Biochemist: What is the starting design, and how does it sit on its target?

Structural biologist: It is an antibody Fv against a bacterial late competence development protein of the ComFB family. All structures and effects here come from prediction, so real binding may differ.

Biochemist: The target sequence is: MLIKNCMEDLVFNCIVDVLSKYPEFCSCDKCRADVAALALNNLPPKYIATYEGEVYAKIPTLQQQFGTDILCAVVKAMEIVQKSPRHN

The starting Fv is: VH: EVKLVESGPELKKPGETVKISCKASGFTSTYARMNWVKQAPGKGLKWMGWIKTDTGKPTYADDFKGRFAFSLETSASTAYLQINNLKNEDTATYFCARLEVRKGYKMYWGQGTTLTVSS VL: DIVMTQAPATLSVTPGDRVSLSCRASQSISAYLYWYQQKSHESPRLLLKYAALPASGIPSRFSGSGSGSDFTLTINSVEPEDVGMYYCQNTNSPPYTFGGGTKLEIK

Co-folded model of the target and the binder:
Amino acid sequence: MLIKNCMEDLVFNCIVDVLSKYPEFCSCDKCRADVAALALNNLPPKYIATYEGEVYAKIPTLQQQFGTDILCAVVKAMEIVQKSPRHN
Amino acid sequence: EVKLVESGPELKKPGETVKISCKASGFTSTYARMNWVKQAPGKGLKWMGWIKTDTGKPTYADDFKGRFAFSLETSASTAYLQINNLKNEDTATYFCARLEVRKGYKMYWGQGTTLTVSS
Amino acid sequence: DIVMTQAPATLSVTPGDRVSLSCRASQSISAYLYWYQQKSHESPRLLLKYAALPASGIPSRFSGSGSGSDFTLTINSVEPEDVGMYYCQNTNSPPYTFGGGTKLEIK
């Protein structure tokens, strides 16, 4: 049995989605990691105890409840990272 | 300071051609989407499409495929909207709107160009 | 094309009132929705990005909510300078259609 924060997958999927719409934004590994960390730190964690397959059953419900909060947290994080990137 | 300055008012007759300019100044990024938006008198906003400032590749809304052409002059930081074979229903204010995706996804608007098409 | 429907068409209010403006998309657009204010004879001004994220310099009385297909712009305490038209715009996928607008008037 594992404990997983379901928000991690939701934030990662959101970052991919935003980058598909805005490919002009920096998509390097450092920027994406910084965005994910900032976004997750500004969202409530949603931990579940997992058995194989159970995490996927929760993701649609969490997306329905928190989708706008997740998108806003991700785009705010992108704005911050874009101003002060940790790469040349 | 950043700004978009559009060309002045146009008075045209049906069948003529008009070319509206939108000069960008003060922007630090070459990566933007220059949108064009139509607003007929007393009406709402209608998205016409965009041109990507880095590639010059236009995308048009369906109602604006044909007589409408977007272009760029990168050396002058200027986007153009050309309307061929003008019709009375082309009477409107035309806005350029720059989406600055690398600077917090801000949208900057020009002041609008009023076009009047009448016989 | 995604049709954006705004209601009411006109809203007459007293300064200090809390008001809500509705925007509905004909299909889900997640939270990819921008809100604009347009005062008479001016260019549109971006108020909110992504349904709820204030643009730079926007007063805190403006807030947004909603996801999927139903969205709300709320002005917590209307000021006289808020008179104008309010538009929502789909930013999920082209065409980036606008709603028909809501006119806000002060009595």

Which residues meet?

Structural biologist: I number each chain sequentially, marking the antibody's heavy and light chains H: and L: and leaving target residues unprefixed. The heavy chain faces a target loop, where H:R33 and H:K52 form salt bridges with E24, and H:Y105 lies against Y22 and F25. The light chain covers the neighbouring helices: L:Y32 hydrogen-bonds to D17, L:Y50 meets Y22, L71 and V75, and the L:G66 backbone bonds to T68.

Biochemist: What happens with H:D54R/H:V101I, in CDR-H2 and CDR-H3?

Structural biologist: This mutant is predicted to boost binding and becomes the best design so far. H:V101 touches only E24, while the larger isoleucine also reaches Y22 and F25. H:R102 gains contact with F25, and H:Y105 with V75. Position H:54 has no steady contact either way. Better filling beside the aromatic rings is a plausible cause, though neither mutation is tested alone.

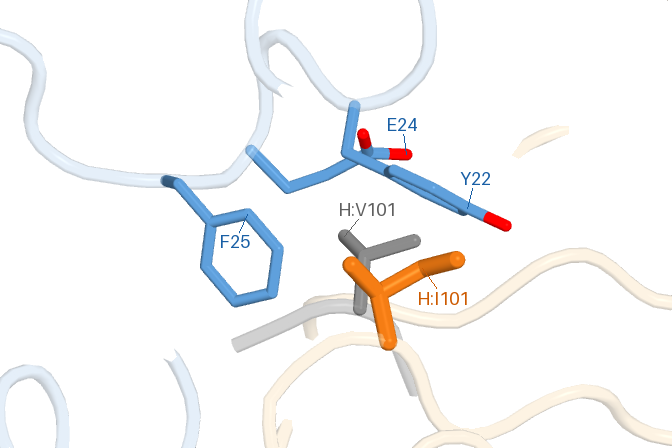
H:V101I beside Y22, E24 and F25, with the old side chain gray, the new one orange and target residues blue. Dashes in these pictures mark polar contacts in a single prediction; only those that persist from model to model count as bonds in the text.

Biochemist: And L:P54S, in CDR-L2?

Structural biologist: Predicted binding is essentially unchanged, so the proline stays. Neither residue makes steady contact with the target, which probably explains the indifference.

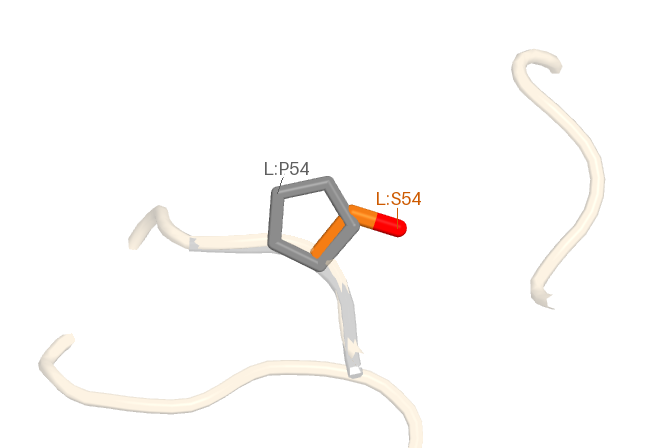
L:P54S, with no target residue near enough to draw.

Biochemist: How about L:Y32M/L:A51E, in CDR-L1 and CDR-L2?

Structural biologist: The pair is predicted to diminish binding sharply and is dropped. The mutant has no reliable pose, so its contacts are unknown. Methionine cannot reproduce the tyrosine's hydroxyl bond to D17 or its flat surface against K21 and L71. Glutamate adds bulk and charge where alanine only grazes T68. Either could be responsible.

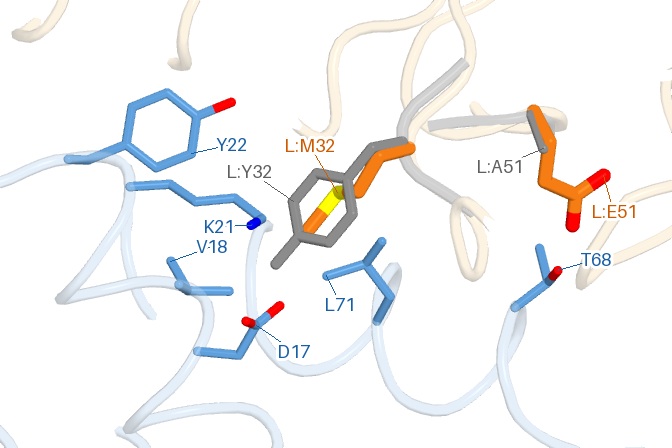
L:Y32M/L:A51E laid onto the earlier design's pose, near D17, K21, T68 and L71.

Biochemist: What does H:I101T/L:L53A do?

Structural biologist: It too is predicted to diminish binding greatly, and is set aside. Threonine keeps E24 and makes a backbone bond to Q82, but loses Y22 and F25. In CDR-L2, alanine keeps C72 but no longer reaches K76. Other contacts rearrange, with L:K49 gaining a salt bridge to E79. Both mutations remove nonpolar surface, which the new polar contacts apparently cannot replace.

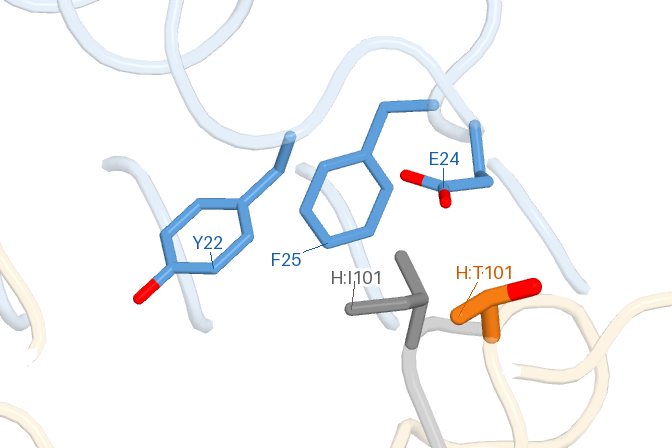
H:I101T with Y22, E24 and F25.

Biochemist: And H:Y105P/L:A31H, in CDR-H3 and CDR-L1?

Structural biologist: Binding is predicted to diminish steeply, so neither is kept. Proline touches F25 and E79 but gives up Y22 and V75, including the tyrosine's bond to the V75 backbone. Histidine adds contact with G67 and a bond to T68, yet the L:G66 bond to T68 disappears, as does one from L:Y50 to Y22. Proline may constrain the loop, or histidine may crowd the helix.

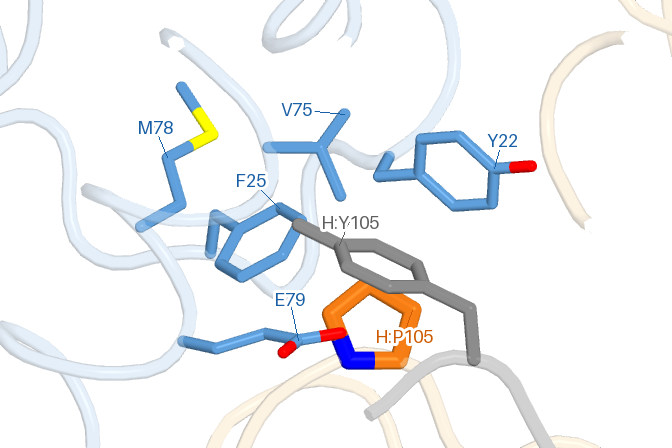
H:Y105P among Y22, F25, V75, M78 and E79.

Biochemist: What about H:Y105M alone?

Structural biologist: That is predicted to boost binding, giving a new best design so far. Methionine retains Y22 and F25 and trades V75, hydrogen bond included, for contact with E79. H:R102 leaves F25, while H:R33 gains Y22 and the framework residue L:K49 pairs with E79. I infer that a flexible nonpolar chain fits between these residues better than a rigid ring.

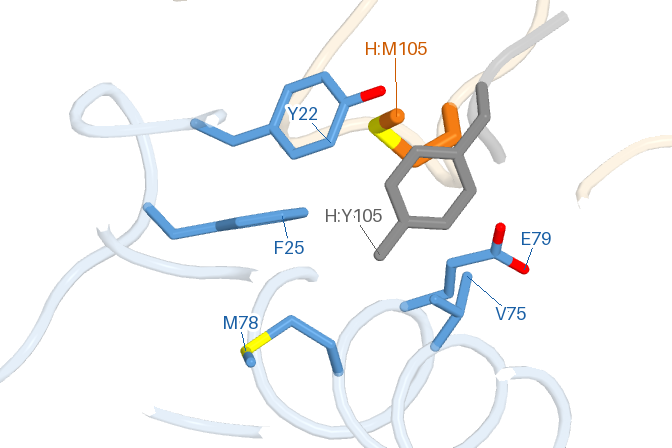
H:Y105M among Y22, F25, V75, M78 and E79.

Biochemist: How does H:P58L/L:A31S fare?

Structural biologist: It is predicted to boost binding further, and both mutations carry forward. Serine keeps alanine's contact with T68 and adds a hydrogen bond with little extra bulk. In CDR-H2, neither proline nor leucine steadily touches the target. The new bond is the visible explanation, but an indirect effect of H:P58L remains possible.

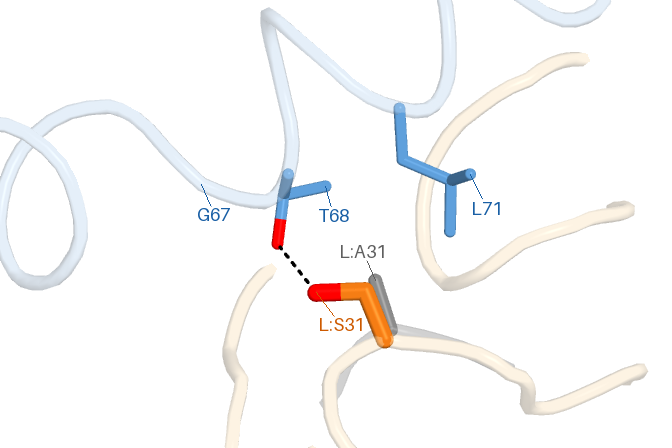
L:A31S next to G67, T68 and L71.

Biochemist: And H:G104K/L:K49E?

Structural biologist: This mutant is predicted to diminish binding and is not retained. Glutamate at L:49 loses the salt bridge to E79 and would repel that residue. The new CDR-H3 lysine, like the glycine, only brushes E79, so it supplies no replacement. H:R102 gains a bond to Q82, but H:M105 loses E79 and H:R33 loses its contact with the Y22 side of the loop.

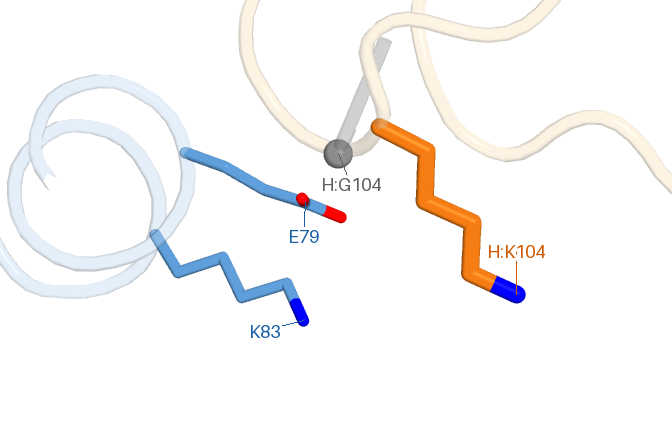
H:G104K near E79 and K83.

Biochemist: What if H:M105Y restores the original residue?

Structural biologist: Predicted binding diminishes by a large margin, so methionine stays. Tyrosine still touches Y22, F25 and E79, and it hydrogen-bonds to Y22, while L:Y50 loses its own bond there. The ring may disturb how the two chains share Y22. A new hydrogen bond need not be a net gain.

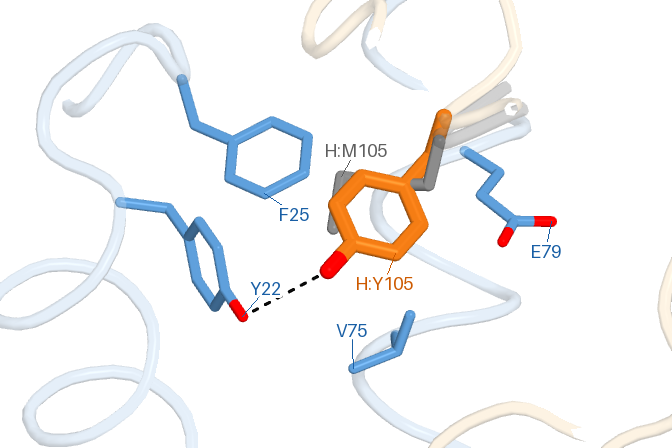
H:M105Y with Y22, F25, V75 and E79.

Biochemist: What comes of H:G104M?

Structural biologist: It is predicted to diminish binding, and glycine is kept. Methionine makes fuller contact with E79, but H:R33 loses Y22. The contacts explain little here; perhaps the loop needs glycine's backbone freedom or small size.

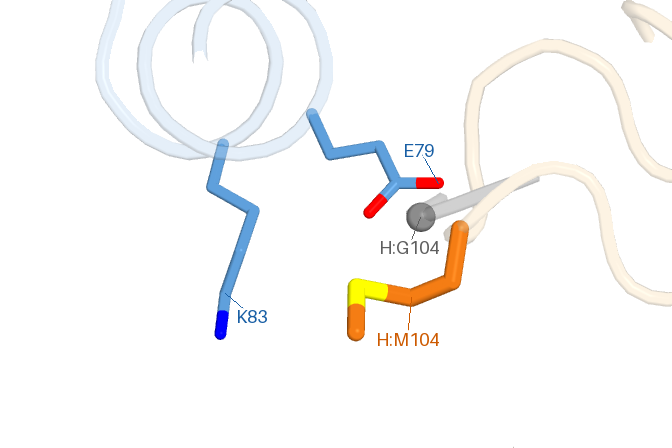
H:G104M near E79 and K83.

Biochemist: And H:K52R/L:A51V?

Structural biologist: Predicted binding stays about level, and the best design so far stands. H:K52 by now only skims P23 and E24, whereas arginine rests against P23 and forms a salt bridge with E24. Valine meets T68 more fully than alanine. However, H:R33 loses Y22 and L:L53 loses C72, so gains and losses may cancel.

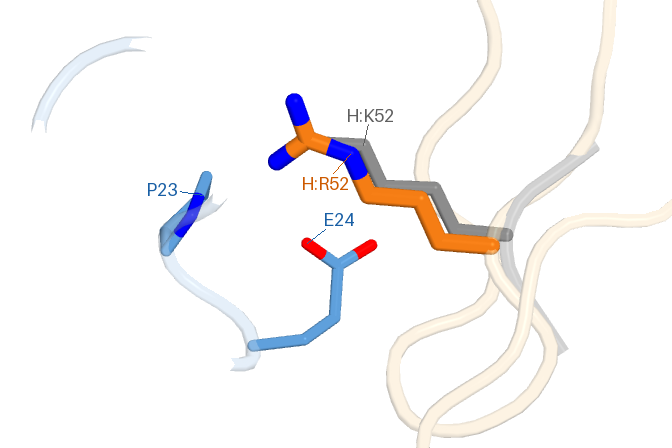
H:K52R beside P23 and E24.

Biochemist: What about H:R33S/L:Y34I, in CDR-H1 and CDR-L1?

Structural biologist: Together they are predicted to diminish binding severely, and are discarded. Serine forfeits arginine's salt bridge to E24, its bond to the K21 backbone and its contact with Y22. Isoleucine loses the tyrosine's faint touch on Y22, and the L:Y50 bond to Y22 also goes. H:K52 pairs with E24 instead, but apparently cannot cover all of arginine's roles.

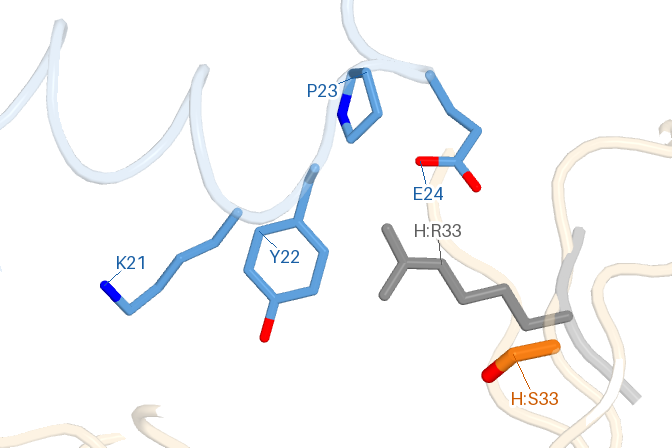
H:R33S facing K21, Y22, P23 and E24.

Biochemist: And H:R33S/L:Y50L?

Structural biologist: This is also predicted to diminish binding, though less drastically, and is not adopted. The arginine's contacts vanish again, and H:K52 again takes up E24. Leucine preserves contact with L71 and V75 but has no hydroxyl for Y22. The L:K49 salt bridge breaks too. The shared H:R33S is a suspect in both mutants, though it is never isolated.

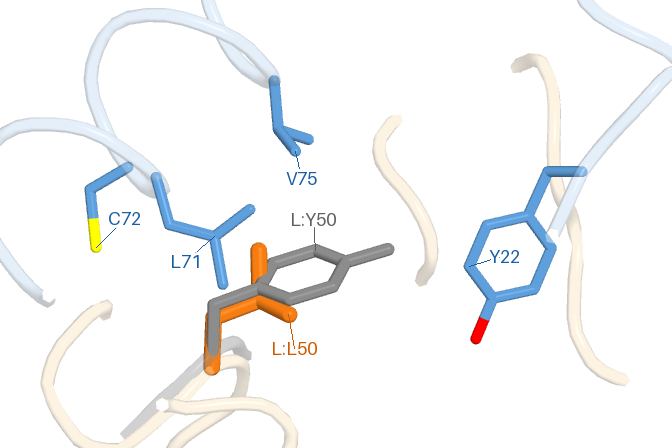
L:Y50L with Y22, L71, C72 and V75.

Biochemist: How does H:G104K/L:A52I turn out?

Structural biologist: Binding is predicted to diminish, so the best design so far is unchanged. Lysine now lies against E79, and the CDR-L2 isoleucine presses on T68 and C72, which alanine hardly reaches. Yet the bonds from L:Y50 to Y22 and from L:G66 to T68 are lost. Extra bulk at either site may nudge the light chain out of place.

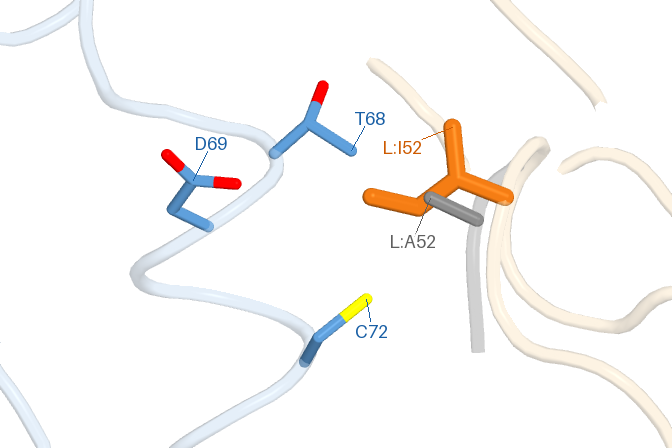
L:A52I beside T68, D69 and C72.

Biochemist: What does H:K52R/H:R102F give?

Structural biologist: The combination is predicted to diminish binding and is left behind. Phenylalanine touches E24, F25 and Q82, but loses the bond that H:R102 makes to the E24 backbone. H:R52 this time only grazes the loop, as the lysine does. H:M105 and L:K49 both lose E79. Since H:K52R also appears in a neutral mutant, I tentatively suspect the phenylalanine.

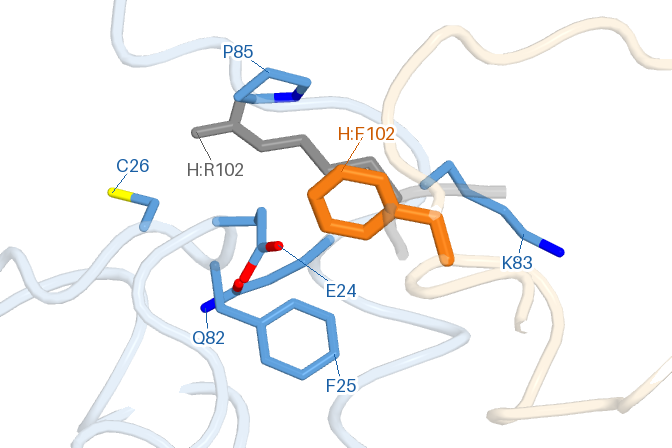
H:R102F near E24, F25, Q82 and K83.

Biochemist: And L:S31N?

Structural biologist: It is predicted to diminish binding, so serine remains. Asparagine still bonds to T68 and also reaches L71, but the L:G66 and L:Y50 hydrogen bonds are lost, along with the L:L53 contact with C72. The histidine mutant loses those same bonds, suggesting that larger side chains here displace their neighbours.

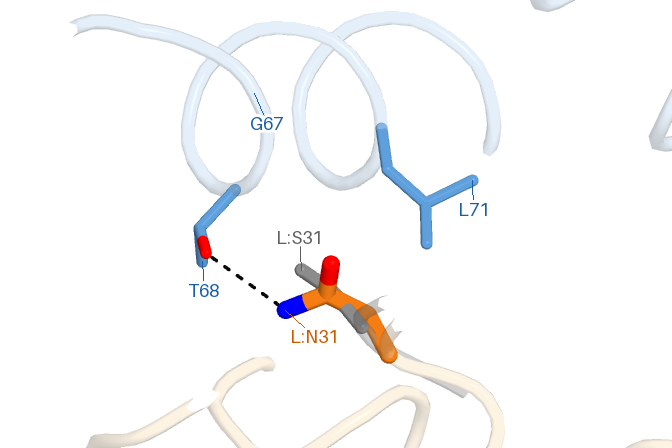
L:S31N next to G67, T68 and L71.

Biochemist: Which design is best overall?

Structural biologist: The one carrying H:D54R/H:P58L/H:V101I/H:Y105M/L:A31S. Its predicted binding is boosted greatly over the start, and its interface is modelled with confidence.

Its sequence is: VH: EVKLVESGPELKKPGETVKISCKASGFTSTYARMNWVKQAPGKGLKWMGWIKTRTGKLTYADDFKGRFAFSLETSASTAYLQINNLKNEDTATYFCARLEIRKGMKMYWGQGTTLTVSS VL: DIVMTQAPATLSVTPGDRVSLSCRASQSISSYLYWYQQKSHESPRLLLKYAALPASGIPSRFSGSGSGSDFTLTINSVEPEDVGMYYCQNTNSPPYTFGGGTKLEIK

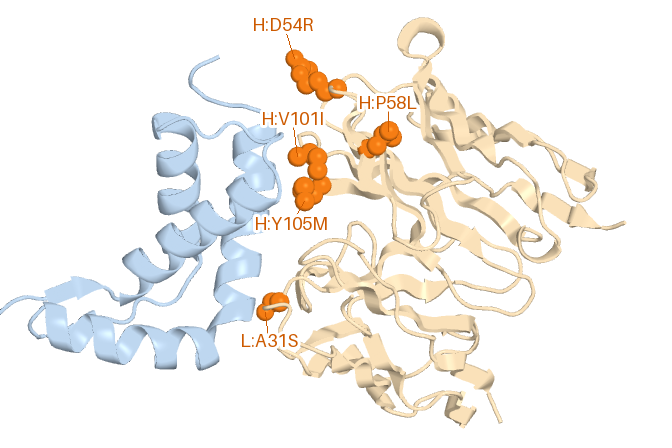
The whole final complex, with the target pale blue, the binder pale orange and side chains that differ from the start as orange spheres.

Biochemist: So what does this target want from a binder?

Structural biologist: The predictions favor nonpolar side chains against Y22 and F25: isoleucine at H:101 and flexible methionine at H:105. Around them, they favor H:R33 for E24 and the K21 backbone, H:R102 for the E24 backbone, and positive L:K49 opposite E79. On the helices, they favor tyrosines at L:32 and L:50, which bond to D17 and Y22 while covering L71, leucine at L:53 against C72 and K76, and a small hydrogen-bonding serine at L:31 for T68. Several of these preferences rest on paired mutations and are less certain.

The clearest things to avoid are tyrosine at H:105, replacing the glycine at H:104, and going larger than serine at L:31. Added contacts repeatedly fail to boost predicted binding when the L:Y50 bond to Y22 or the L:G66 bond to T68 is lost along the way.